A binder to this site on the Streptomyces anti-anti-sigma factor faced a mixed chemical problem. Nonpolar helical side chains and a loop phenylalanine lay among aspartates, a serine and an arginine, so covering the greasy surface risked stripping water from polar groups. A series of nanobody variants was ranked against this site. All structures and effects on binding were estimates from a structure prediction model, presumably reasonable but never measured.

Target sequence: MTMYDAVTTGDDASREPEPKQRESGADDAPSPVSRERRDGTELLTLSGDLDLDVVEEIVPVLEAALAAQSGGLVIDLSGVTFADSSALNMLLRTHARTKLYLGGPLQPVVRRLFEITGIESVLNLHDSAAAALEAAGRARP

Starting nanobody: QLQLVESGGGLVQAGGSMRLSCAASRNIIDYIMGWHRQAPGKQRELVAKILDEGTLYADSVKGRFTISRDNTKNTVYLQMNSLKVEDTAVYYCAASHVFVPKRYWGQGTQVTVSS

Folding the sequences together gives this model.
């Protein structure tokens, strides 16, 4: 069972996920996450295809950002080309733990995934990372 | 419970074409459907995936392979053109529900490309 399985029973009864370290031979692939502090706010920039293995690589960076943030976290999703339920669950768990601001624009598959699941009615999505950062700055106590 | 059954594999000469099919036991509209492959001695790798009309391909197959789906038949296809010996692998159909974190796999179908 992964830490991102918040909705259903464990999925370990059917098939084992691929080990996340098996891809070391493809080390020239771009990093799926970068972290910086901008305008007093922690900012994570995500890119590429956010499947279960990639989400597991992101979680340590996310946890570090959550420990350092003081009033909110911005996640820039504009570089995400594809995603699945593990990425959505990561966003929902983060939303429950802090003031989460998402930066678009969402690429077509990601936008469609948000629409199908209805998650955009729960999450605080902005037109850009800059807009999300501005919103986070205004809401700081 | 979603079941996936692959078909269409077999032996083909390099440069040839082959189409794989994956029949799902129920409606696939809310699933990301995909194909993975595992060559002898290698780890399983993503080949292609699709949600609605949006697709993503591994670099090694871009321009040669096409994933498509027919929701009325609950079937996903992989059209493989310009096949290379390096494409030899067991090909697996995969389904991931867009909301529920559950992934399903087929039993796989062997594709062998001879030179």
């Amino acid at each position: 069972m992964t830490m991102y399985d918040a909705v259903t029973t464990g999925d370990d009864a059917s098939r084992e996920p691929e080990p996340k370290q098996r891809e070391s031979g493809a080390d020239d692939a771009p990093s799926p996450v970068s972290r910086e502090r901008r305008d007093g706010t922690e900012l994570l920039t995500l890119s590429g295809d956010l499947d279960l293995d990639v989400v597991e690589e992101i979680v340590p960076v996310l946890e570090a950002a959550l420990a350092a943030q003081s009033g909110g976290l911005v996640i820039d999703l504009s570089g995400v080309t594809f995603a699945d339920s593990s990425a959505l669950n990561m966003l929902l768990r983060t939303h429950a733990r802090t003031k989460l601001y998402l930066g678009g624009p969402l690429q077509p598959v990601v936008r469609r995934l948000f629409e199908i699941t209805g998650i955009e009615s729960v999450l605080n999505l902005h037109d850009s990372a800059a807009a999300a950062l501005e919103a986070a700055g205004r809401a700081r106590p | 419970q979603l079941q996936l059954v692959e078909s269409g594999g077999g032996l083909v000469q390099a440069g040839g074409s082959m189409r794989l099919s994956c029949a799902a036991s129920r409606n696939i509209i809310d699933y990301i459907m995909g194909w993975h492959r595992q060559a002898p001695g290698k780890q399983r790798e993503l080949v292609a995936k699709i949600l609605d009309e949006g697709t993503l391909y591994a670099d090694s197959v871009k321009g040669r392979f096409t994933i498509s789906r027919d929701n009325t038949k609950n079937t996903v296809y992989l059209q493989m053109n310009s096949l290379k010996v390096e494409d030899t692998a067991v090909y697996y159909c995969a389904a991931s529900h867009v909301f529920v974190p559950k992934r399903y796999w087929g039993q796989g179908t062997q594709v062998t490309v001879s030179s």

Residues were numbered sequentially along each chain, without an antibody numbering scheme. Each round was built on the current lead and compared with it, beginning with the starting nanobody.

## Round 1: S96I

Ser96, in the binder's CDR3, had no stable contact with the target. Replacing it with isoleucine was predicted to impair binding severely. The variant could not be placed reliably, perhaps because the bulkier, branched side chain disturbed the base of the loop.

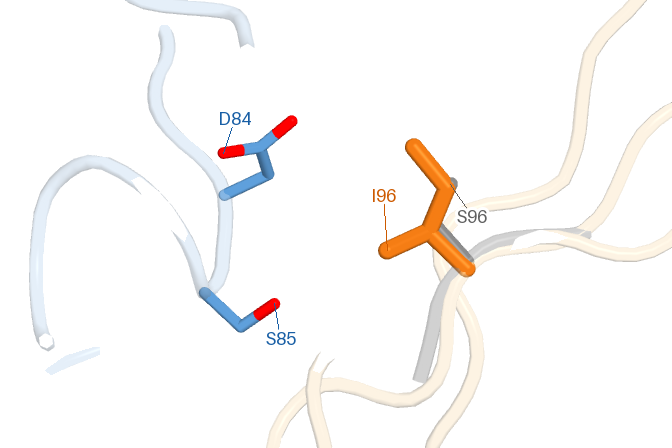
S96I laid onto the earlier design's pose, with the old side chain in gray, the new one in orange, and target Asp84 and Ser85 in blue. These views use one predicted model apiece and draw its polar contacts as dashes; the text goes by what most predictions agree on, which may be fewer bonds.

## Round 2: I50W/G54M

In CDR2, the binder's Ile50 and Gly54 both grazed target Phe82, and Gly54 also brushed target Val109. With both enlarged, predicted affinity decreased sharply, and no dependable binding geometry emerged. Crowding was a plausible cause, but it could not be assigned to either mutation alone.

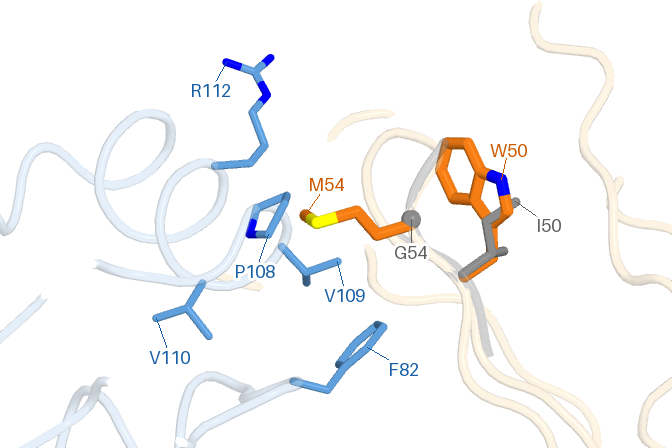
I50W/G54M laid onto the earlier pose, near target Phe82, Pro108, Val109 and Arg112.

## Round 3: P101L

Pro101 of the binder's CDR3 rested against target Thr8. Leucine in its place was predicted to impair binding greatly, and the arrangement of the complex became uncertain. Proline restricts the backbone, so its removal may have loosened the loop.

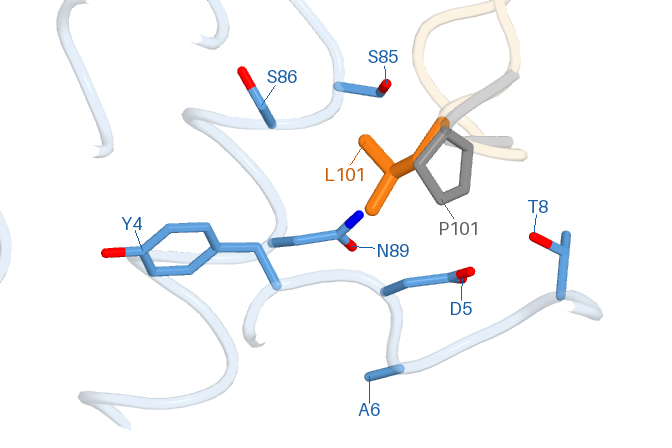
P101L superimposed on the earlier pose, with target residues including Thr8, Ser85 and Asn89.

## Round 4: K49Y/T55S

The binder's Lys49, in CDR2, formed a salt bridge with target Asp49 and lay against target Phe82, which binder Thr55 only skimmed. The double mutation brought a large decrease in predicted affinity and left no credible pose. Loss of the charge pair was a likely contributor, although the two changes were not separated.

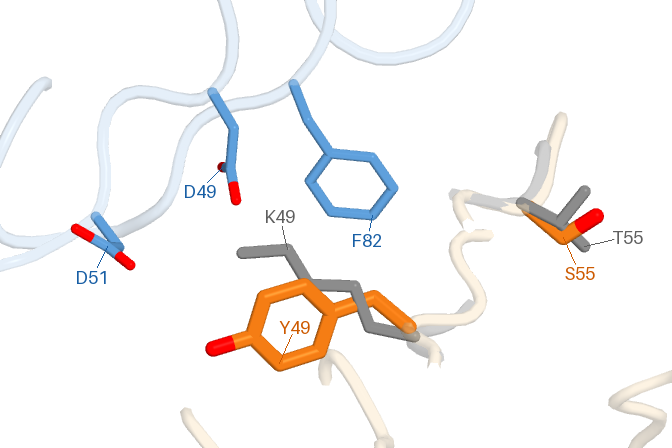
K49Y/T55S laid onto the earlier pose, beside target Asp49, Asp51 and Phe82.

## Round 5: D52Y/V100H

Binder Asp52, in CDR2, lay against target Arg112 and formed a salt bridge with it, while Val100 in CDR3 lightly touched target Thr8 and Ser85. Together the mutations were predicted to impair binding severely. No trustworthy complex was obtained. Removing the arginine's charge partner, adding a polar ring to CDR3, or both could have been responsible.

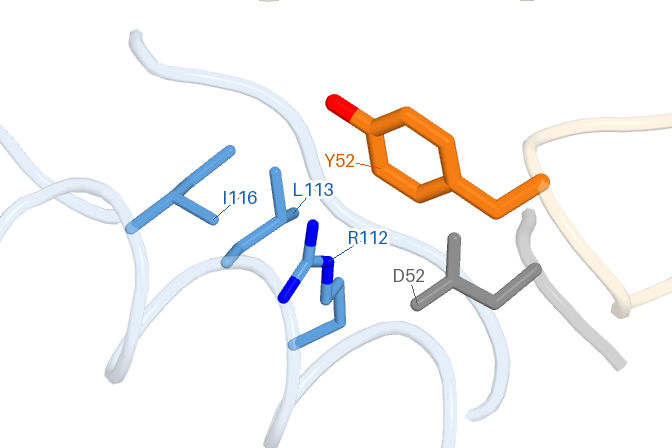
D52Y with target Arg112, Leu113 and Ile116.

## Round 6: L51F/K102A

Leu51 of the binder's CDR2 nestled against target Val109 and Leu113, whereas Lys102 of CDR3 had no lasting partner. Predicted affinity decreased steeply, and the variant's position was unresolved. A rigid phenyl ring may have fitted the helix less well than leucine, though an indirect effect of K102A remained possible.

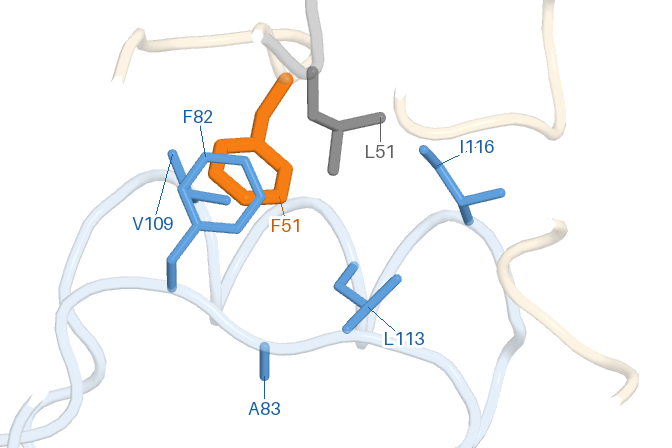
L51F superimposed on the earlier pose, among target Phe82, Ala83, Val109, Leu113 and Ile116.

## Round 7: H97S

His97, in the binder's CDR3, made only glancing contact with target Ser85. Serine was predicted to improve binding, and this variant became the current lead.

Ser97 itself still only grazed that residue, but the pose shifted. Binder Phe99 now met target Ile116, and binder Val100 gained a backbone hydrogen bond to target Ser85. The small, polar side chain probably let its neighbors settle against the target.

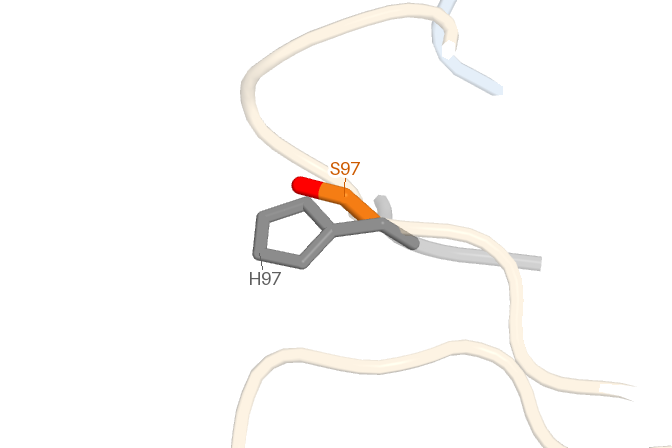
H97S, with no target residue near enough to be drawn.

## Round 8: P101L

In the lead carrying Ser97, binder Pro101 only brushed target Thr8, Ser85 and Asn89. Changing it to leucine again caused a large decrease in predicted affinity, with no reliable pose. Because the proline's contacts were so light, the result suggested that it mattered mainly for loop shape.

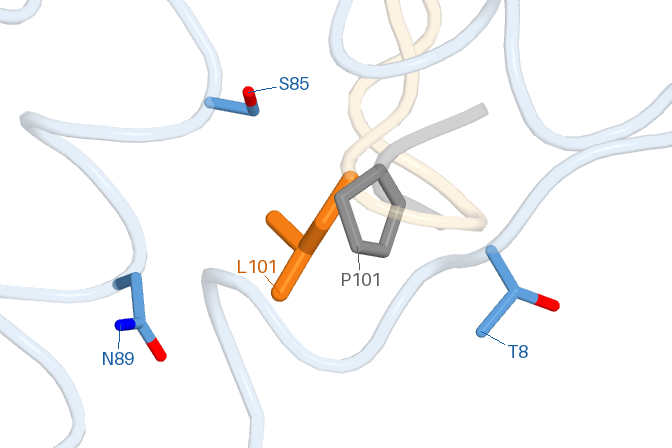
P101L with target Thr8, Ser85 and Asn89.

## Round 9: G54Y/R103K

Binder Gly54 was in marginal contact with target Phe82 and Val109, as was Arg103 of CDR3 with target Asp84. Predicted affinity increased, and both mutations were carried forward.

Tyr54 lay across target Pro108, Val109 and Arg112, while Lys103 held no steady contact. In the shifted pose, binder Leu51 reached target Ile116, binder Ser97 made a backbone hydrogen bond to target Ser85, and binder Pro101 met target Asn89. Binder Val98 lost contact with target Thr117. An aromatic ring covering the helix offered a plausible explanation, but the share due to R103K was not isolated.

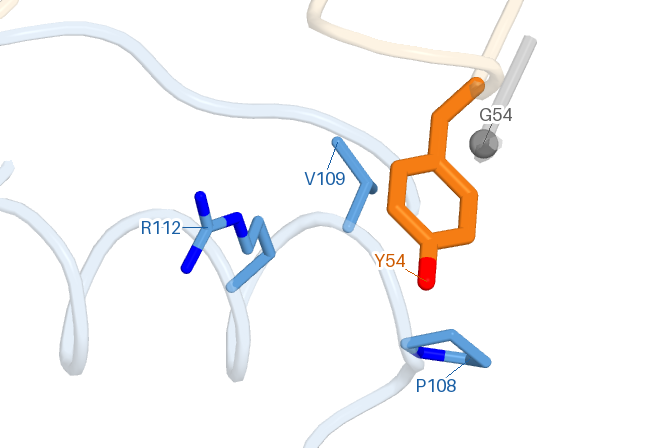
G54Y with target Pro108, Val109 and Arg112.

## Round 10: L56I

Leu56, in the binder's CDR2, leaned on target Asp49 and Phe82. Its isomer isoleucine was predicted to impair binding and was not kept. The pose moved, and Ile56 retained only the Phe82 contact. Branching nearer the backbone probably suited this surface less well.

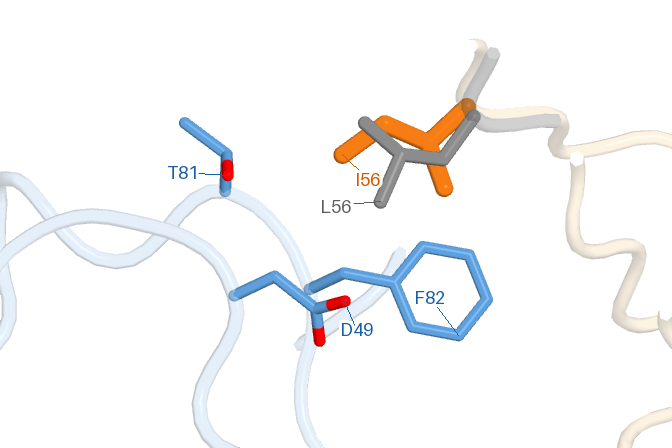
L56I with target Asp49, Thr81 and Phe82.

## Round 11: Y54R

The binder's Tyr54 covered target Pro108, Val109 and Arg112. With arginine there, predicted affinity decreased greatly. Arg54 kept the first two contacts but lost the third, and in the altered pose binder Leu51 parted from target Ile116. A positive charge beside target Arg112 was presumably unfavorable where a neutral ring could lie comfortably.

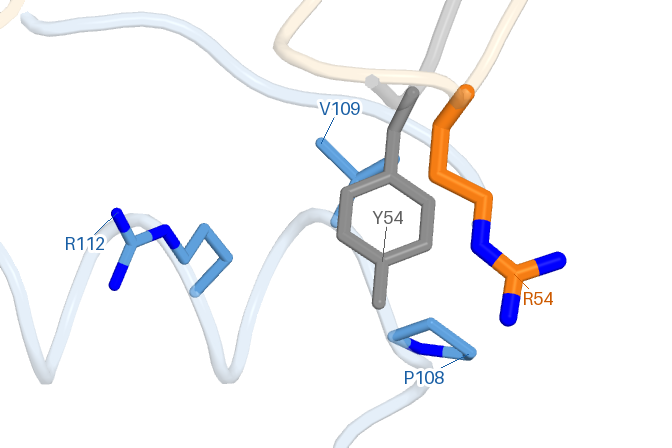
Y54R with target Pro108, Val109 and Arg112.

## Round 12: S97V

Binder Ser97 shared a backbone hydrogen bond with target Ser85. Valine was predicted to impair binding severely, and no well-defined complex resulted. Since serine had also outranked histidine, the position seemed to favor a side chain that was small as well as polar, perhaps to preserve the local backbone conformation.

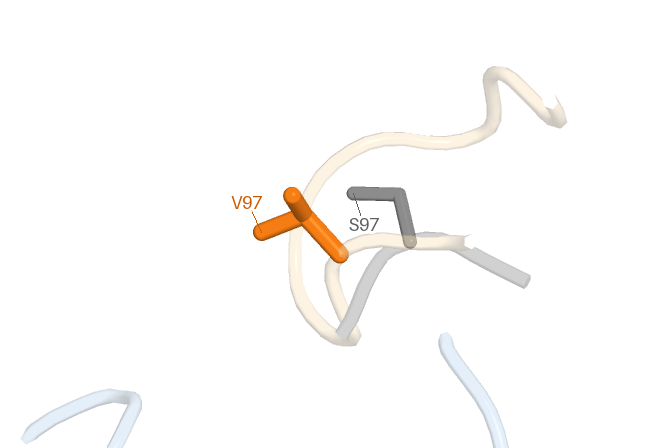
S97V, with no target residue close enough to appear.

## Round 13: D30Y

Asp30, in the binder's CDR1, made no persistent contact with the target. Tyrosine was predicted to improve binding and joined the current lead. Tyr30 reached target Ile116, while the pose adjusted and binder Pro101 lost its packing against target Asn89. The larger, uncharged side chain probably buried nonpolar surface that aspartate could not.

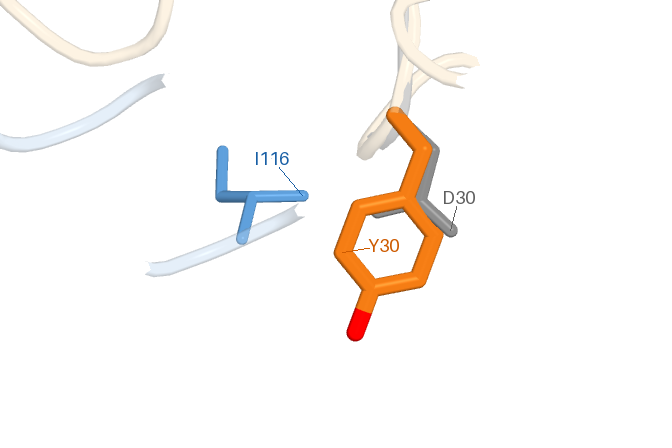
D30Y beside target Ile116, with the old binder laid onto the new pose.

## Round 14: L56I

With Tyr30 present, binder Leu56 still rested on target Asp49 and Phe82. Isoleucine again decreased predicted affinity, so leucine stayed. This time Ile56 kept both contacts as the pose shifted, so a lost contact could not explain both results. A subtler mismatch of shape was more likely.

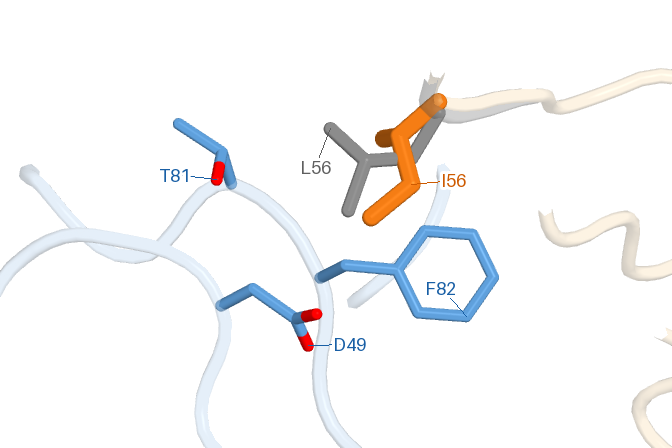
L56I near target Asp49, Thr81 and Phe82, with the old binder laid onto the new pose.

## Round 15: K49N

Binder Lys49 paired with target Asp49 and lay along target Phe82. The shorter, neutral asparagine was predicted to impair binding greatly, leaving no convincing placement. This single mutation supported the inference from round 4 that lysine's charge and reach mattered, as neither tyrosine nor asparagine could form the salt bridge.

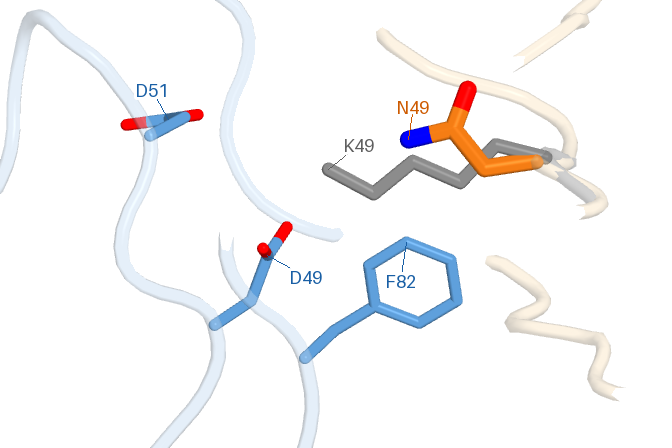
K49N laid onto the earlier pose, beside target Asp49, Asp51 and Phe82.

## What the predictions favored

The best design overall carried D30Y/G54Y/H97S/R103K. Its predicted affinity was far higher than that of the starting nanobody, and its interface was modelled with confidence.

Final nanobody: QLQLVESGGGLVQAGGSMRLSCAASRNIIYYIMGWHRQAPGKQRELVAKILDEYTLYADSVKGRFTISRDNTKNTVYLQMNSLKVEDTAVYYCAASSVFVPKKYWGQGTQVTVSS

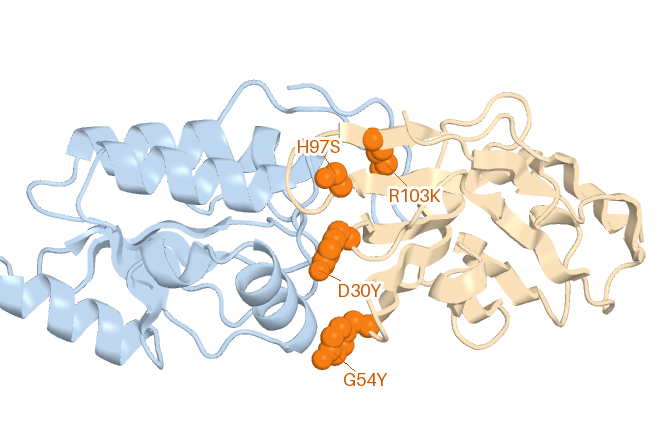
The whole final complex, with the target in pale blue, the binder in pale orange, and side chains that differ from the start as orange spheres.

The predictions favored a binder that covered the target's helical surface with aromatic and aliphatic side chains. Binder Tyr54 lay over target Pro108, Val109 and Arg112, and binder Leu51 spanned target Val109, Leu113 and Ile116. The binder's Tyr30, Val98 and Phe99 completed the cover over target Leu113, Ile116 and Thr117. On the target's loops, Phe82 was met by the binder's Ile32, Lys49 and Leu56.

The favored design also gave polar groups their partners: a long, positive side chain at binder position 49 for target Asp49, a carboxylate at binder position 52 for target Arg112, and a backbone hydrogen bond between binder Val100 and target Ser85. CDR3 fared best with serines at 96 and 97 and proline at 101, probably for reasons of loop shape.

The changes to avoid in the binder were neutral replacements for Lys49, arginine at 54, isoleucine at 56, bulkier side chains at 96 or 97, and leucine at 101. Aromatic replacements at 50, 51 and 52 were also suspect, though each was tested only alongside another mutation.